The starting design is an antibody Fv modelled against a KTSC domain-containing protein from Comamonadaceae.

Target: MHYDKSLHRDHVKSEAVRSIGYDEREWVLQVRFNNGKLYNYFRVPPHEFHALRGAESIGAYLNREIKPYYEYEEAETEASGG

Starting design: VH: QVQLVETGGGLVQPGGSLRLSCEASEISISSNYETWVRQAPGKGLEWVSLINRRGKTYLSDSLKGRFTVSRDNSKNTMNLEMNSLRAGDTAVYYCAREDYSGYEFKNVWGQGTTVTVSS VL: AIQLTQSPSSLSASVGDRVTITCQATHDKPHNLNWYQQKPGKAPKLLIYDASKLHTGVPSRFSGSGFGTTFTFTISSLQPEDIATYFCHQVVKYRGIFGPGTKVEIK

None of these binders has been made or assayed, so every structure and outcome is a prediction. Numbering is sequential along each chain, and binder residues are labelled heavy or light.

The Fv sits mostly on target loops. Heavy E98 forms a salt bridge with target R43, heavy Y33 and Y100 lie against that arginine, and heavy Y100 also meets target W27. In CDR-H2, heavy R53 pairs with target E26 and heavy R54 with target E71 and E73, while heavy N52 and Y58 hydrogen-bond to target E71. Light K93 rests along target P68, Y69 and Y70, light K29 pairs with target E48 and E65, and light D50 hydrogen-bonds to target H47. Each mutant is built on and compared with the template, the best design so far.

Light H27W + K29R ranks about level with the template. The tryptophan covers target Y69, which the histidine only grazed. The arginine keeps the salt bridge to target E65 but gives up target E48, Y69 and Y70, so gain and loss may cancel.

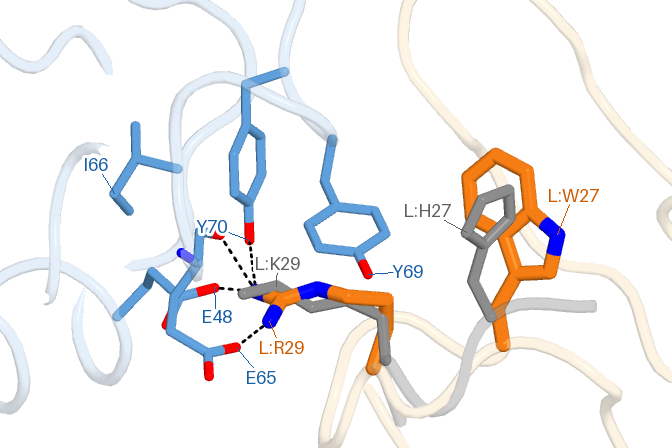
Light H27W + K29R near target E48, E65, Y69 and Y70, with old side chains gray, new ones orange and target residues blue. Throughout, dashed lines are the polar contacts of just the one model drawn; a bond that most other predictions lack is treated as absent in the text.

Heavy Y58F + G102S leaves predicted affinity essentially unchanged. Without its hydroxyl, heavy 58 loses the hydrogen bond to target E71, while heavy S102 gains a backbone hydrogen bond with target R25. Either both matter little or they offset each other.

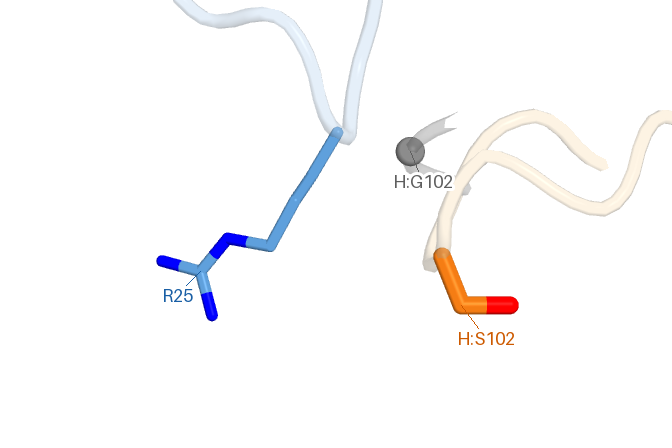
Heavy G102S beside target R25, with the old binder laid onto the new pose.

Heavy Y100E + light H31G is computed to be strongly unfavorable, and the model cannot place it reliably. The mutations remove the ring lying against target W27 and R43 and the histidine against target H47. A glutamate could in principle pair with target R43, but it cannot replace a broad aromatic surface.

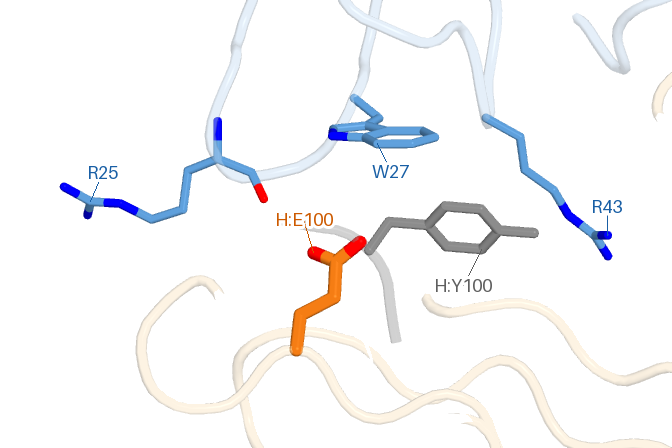
Heavy Y100E laid onto the template's pose, with target R25, W27 and R43.

Heavy S101E + Y103M has no clear predicted effect. The glutamate, like the serine, only skims target R25, so no salt bridge forms. The methionine reaches target P46 in place of a faint contact with target E24, and light H31 leaves target H47.

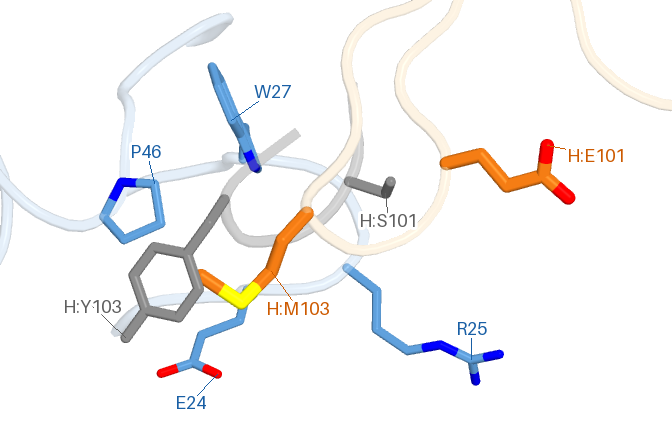
Heavy S101E + Y103M among target E24, R25, W27 and P46.

With heavy G102D + light Y94F, predicted affinity rises. The aspartate forms a salt bridge with target R25, which the glycine hardly reached, whereas light F94 only brushes target R43. New hydrogen bonds also join heavy R53 to the backbone of target M1 and light H27 to target Y69. The charge pair is the likeliest cause, though it is not isolated. This mutant becomes the template.

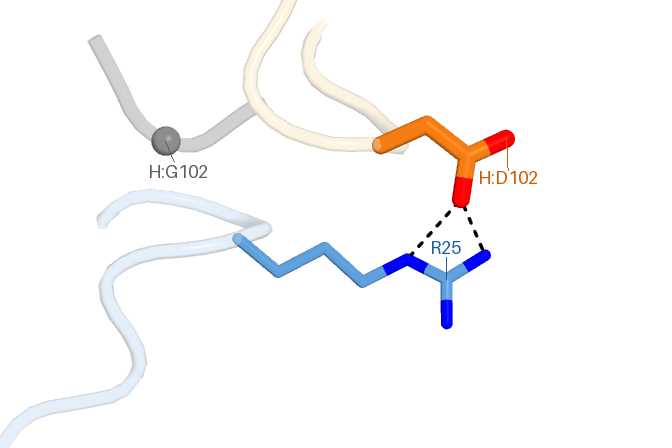
Heavy G102D next to target R25, with the old binder laid onto the new pose.

Heavy R53K + R54N is computed to be neutral, and the template stays. The lysine preserves the salt bridge to target E26 and the contacts with target Y3 and F42. The asparagine trades a salt bridge with target E73 for a hydrogen bond and adds one to the backbone of target Y3. A neutral polar group therefore seems adequate at heavy 54.

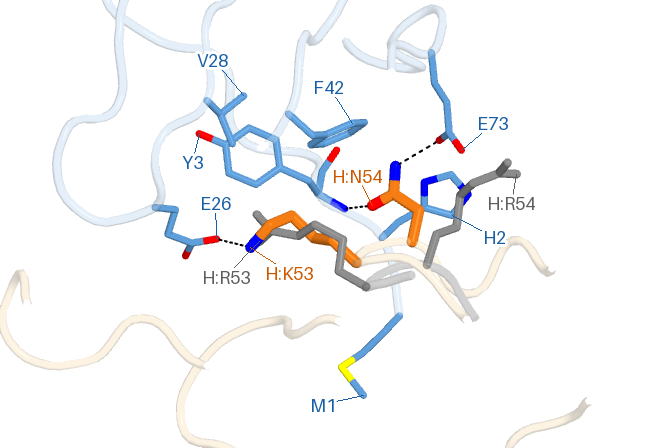
Heavy R53K + R54N with target M1, H2, Y3, E26, F42 and E73.

Heavy R53F + light K29N ranks far worse and yields no trustworthy pose. Both mutations remove a positive charge facing acidic residues: target E26 for heavy 53, target E48 and E65 for light 29. Earlier mutants that kept these charges held their rank, which points to the lost salt bridges without showing which matters more.

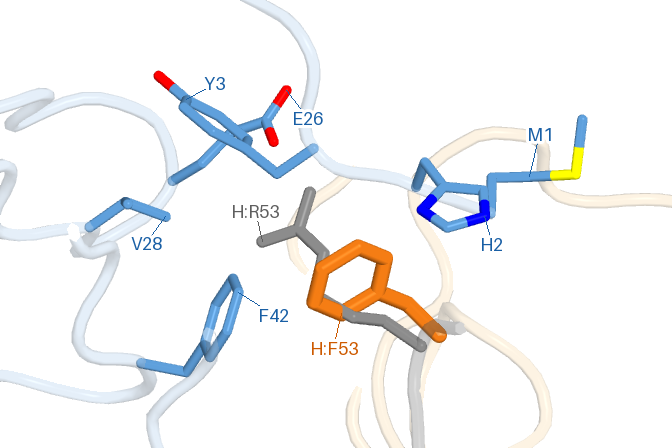
Heavy R53F laid onto the template's pose, near target Y3, E26 and F42.

For heavy D102V + Y103I, the predicted effect is negative. The valine lies against target E24 and cannot pair with target R25, and the isoleucine retains little of the tyrosine's contact with those residues. Light K93 also loses a backbone hydrogen bond to target R43. The result fits a useful charge at heavy 102, though the lost ring may contribute.

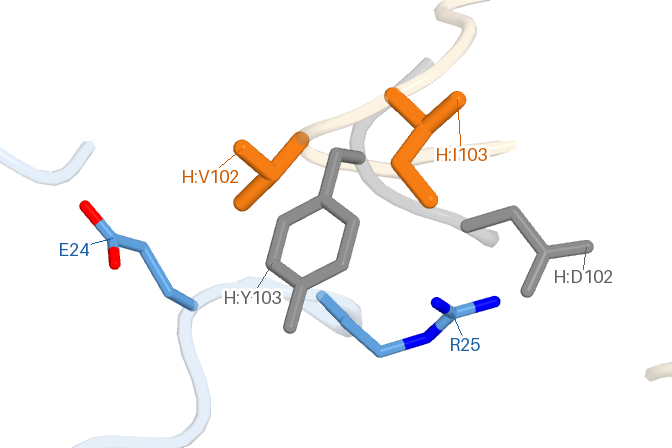
Heavy D102V + Y103I beside target E24 and R25.

Heavy F105L + light H27R ranks better and is carried forward as the template. Heavy 105 has no lasting target contact before or after, and light R27 stays against target Y69 without the histidine's hydrogen bond. Heavy S101 gains a backbone hydrogen bond to target R25, while heavy R53 and Y58 lose their bonds to target M1 and E71. These contacts do not readily explain the gain; the leucine may let CDR-H3 settle differently.

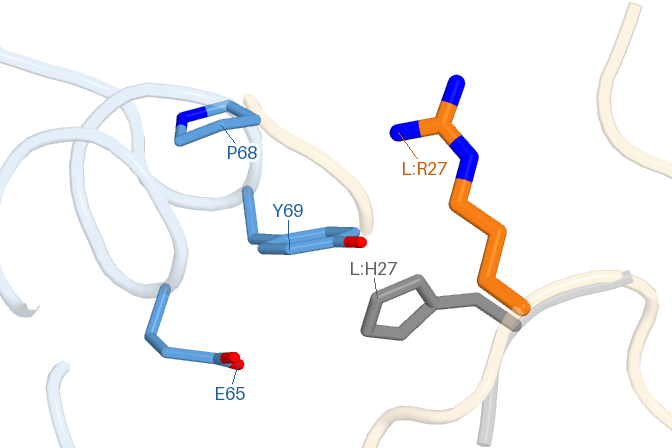
Light H27R near target E65, P68 and Y69.

Heavy S31P + Y100P makes predicted affinity fall sharply. Heavy P100 still touches target R43 but no longer target W27, and heavy 31 loses its faint contact with target E26. The Fv shifts, breaking the backbone bond from heavy S101 to target R25. Proline restricts the backbone and cannot donate a hydrogen bond, so either loop may be distorted.

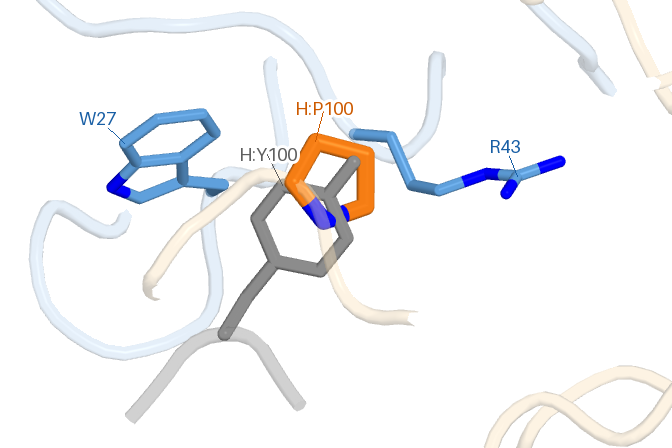
Heavy Y100P with target W27 and R43, the old binder laid onto the new pose.

Heavy S30D + Y33I is much less likely to bind, by the model. Heavy 30 leaves target M1, and heavy 33 moves from target R43 to target E71. In the altered pose, heavy N52 loses its hydrogen bond to target E71 and heavy R53 its salt bridge to target E26. A flat ring against target R43 may help hold the heavy chain in register.

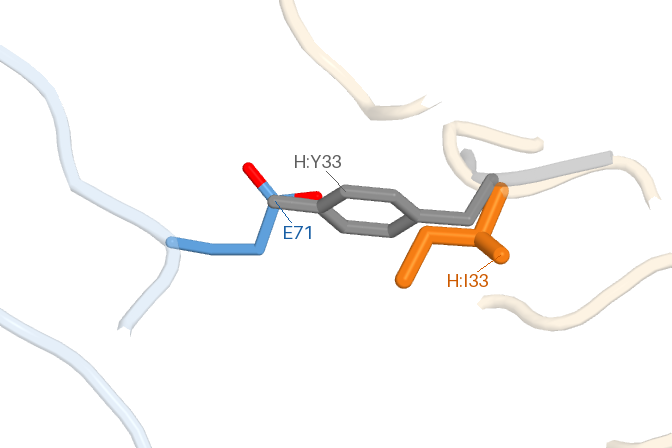
Heavy Y33I beside target E71, with the old binder laid onto the new pose.

Heavy E98L + light Y49R ranks far below the template, with no dependable pose. Leucine cannot make the salt bridge to target R43, and arginine replaces a framework tyrosine that rested against target W27. Either loss could be responsible.

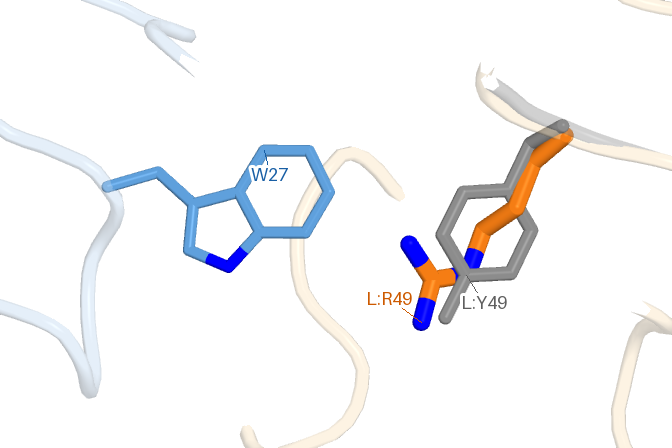
Light Y49R laid onto the template's pose, next to target W27.

The predicted effect of light K29I + K93G is strongly negative. Light 29, which in this template contacts only target Y69, loses that contact. Light G93 keeps the backbone hydrogen bond with target Y69 but has no side chain to lay along target P68, Y69 and Y70, and the bond to target R43 goes too. New contacts from heavy Y100 and light I2 and R27 do not compensate, suggesting that the long lysine side chains matter for packing.

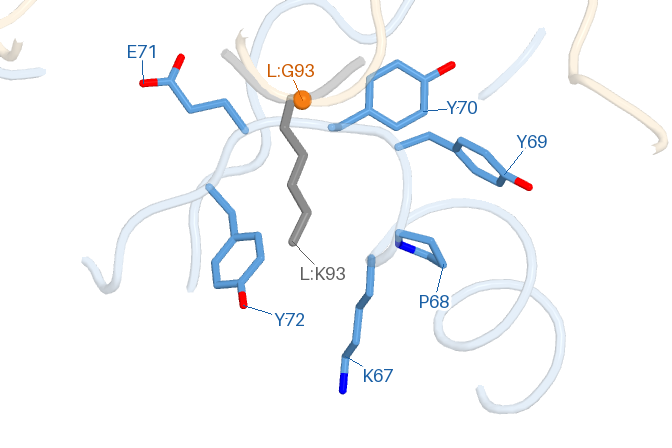
Light K93G along the target stretch from K67 to Y72.

Light D50Q + K53P is computed to be highly unfavorable. The glutamine stays against target P45 but loses the hydrogen bond to target H47, and the proline gives up marginal contacts with target W27 and P46. Backbone bonds from heavy D102 to target R25 and light K93 to target R43 also disappear, so the disturbance seems to spread beyond CDR-L2.

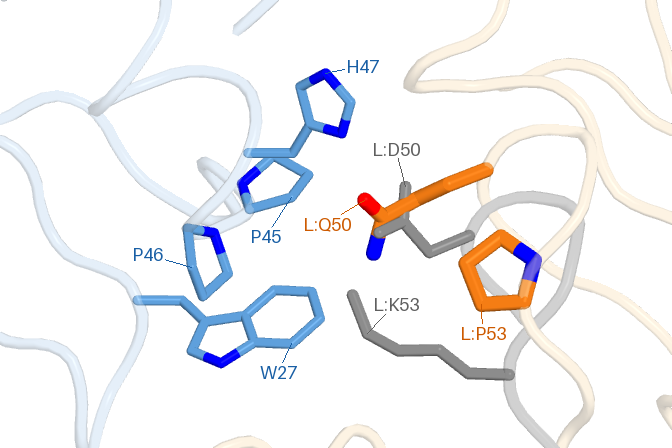
Light D50Q + K53P with target W27, P45, P46 and H47.

With heavy Y100R + S101R, predicted affinity drops steeply. Heavy R100 abandons target W27 and brings a positive charge close to target R43, while heavy 101 loses its backbone bond to target R25. The binder changes position, and heavy Y33, N52 and R53 lose their contacts with target R43, E71 and E26, respectively. Repulsion probably adds to the cost of removing the ring.

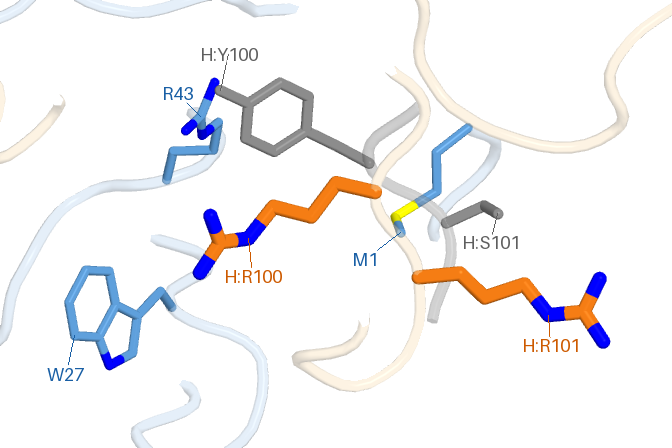
Heavy Y100R + S101R with target M1, W27 and R43, the old binder laid onto the new pose.

Heavy N52H + Y100Q ranks much worse, and its pose is too uncertain to read. A bulkier histidine replaces the asparagine bonded to target E71, and glutamine replaces the ring against target W27 and R43. Every replacement of heavy Y100 has fared badly, although each came with another mutation.

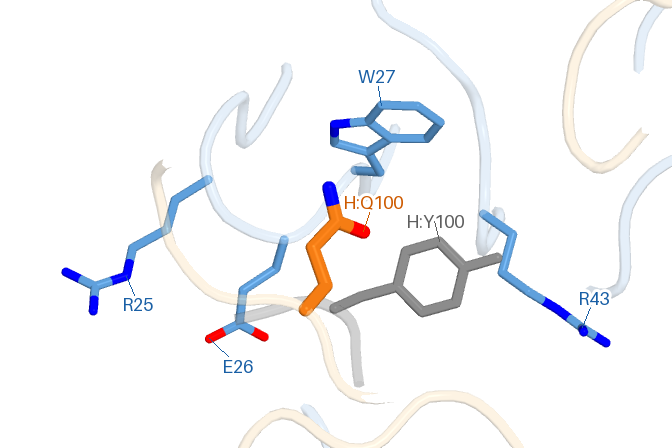
Heavy Y100Q laid onto the template's pose, among target R25, E26, W27 and R43.

Light R27H + K29R makes no real difference to predicted affinity. Both positions come away from target Y69, but light R29 forms salt bridges with target E48 and E65. This may be an even trade, and it leaves the value of light R27 unsettled. The template stays.

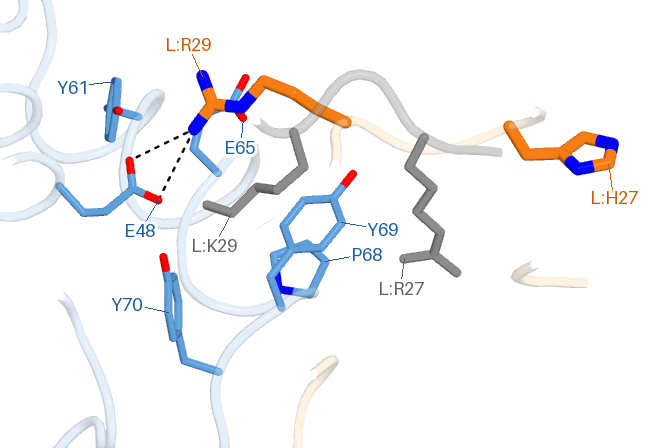
Light R27H + K29R near target E48, E65, P68, Y69 and Y70.

The best design overall carries heavy G102D + F105L and light H27R + Y94F. It ranks far better than the start, and its predicted interface is moderately confident. In this model heavy D102 holds target R25 through a backbone hydrogen bond, so the earlier salt bridge is not a constant feature.

Final design: VH: QVQLVETGGGLVQPGGSLRLSCEASEISISSNYETWVRQAPGKGLEWVSLINRRGKTYLSDSLKGRFTVSRDNSKNTMNLEMNSLRAGDTAVYYCAREDYSDYELKNVWGQGTTVTVSS VL: AIQLTQSPSSLSASVGDRVTITCQATRDKPHNLNWYQQKPGKAPKLLIYDASKLHTGVPSRFSGSGFGTTFTFTISSLQPEDIATYFCHQVVKFRGIFGPGTKVEIK

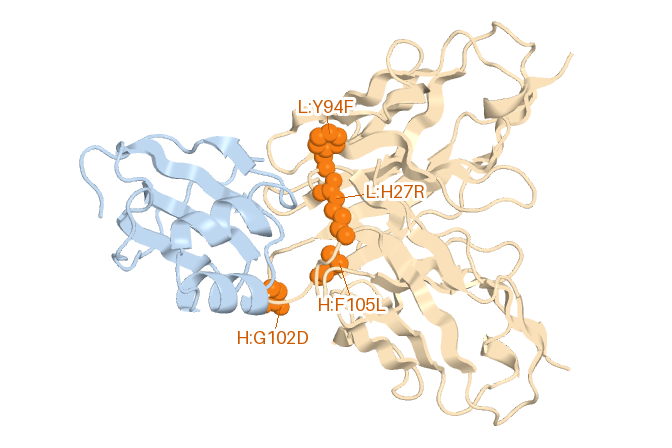
The whole final complex, with the target pale blue, the binder pale orange and side chains that differ from the start as orange spheres.

The predictions favor a binder that surrounds target R43 and W27, with tyrosines at heavy 33, heavy 100 and light 49 and an acid at heavy 98. Near target R25 they favor aspartate at heavy 102 and backbone hydrogen bonds from heavy 101 to 103. On the acidic side they favor arginine or lysine at heavy 53 for target E26, a small hydrogen-bonding residue at heavy 52 for target E71, and arginine or asparagine at heavy 54 for target E73. In the light chain they favor a long lysine at 93 along target P68 to Y70, lysine or arginine at 29, and aspartate at 50 for target H47. Because mutations came in pairs, each preference is an inference. The predictions argue against stripping these rings or charge partners, adding positive charge beside target R43 and R25, and putting proline into the contacting loops.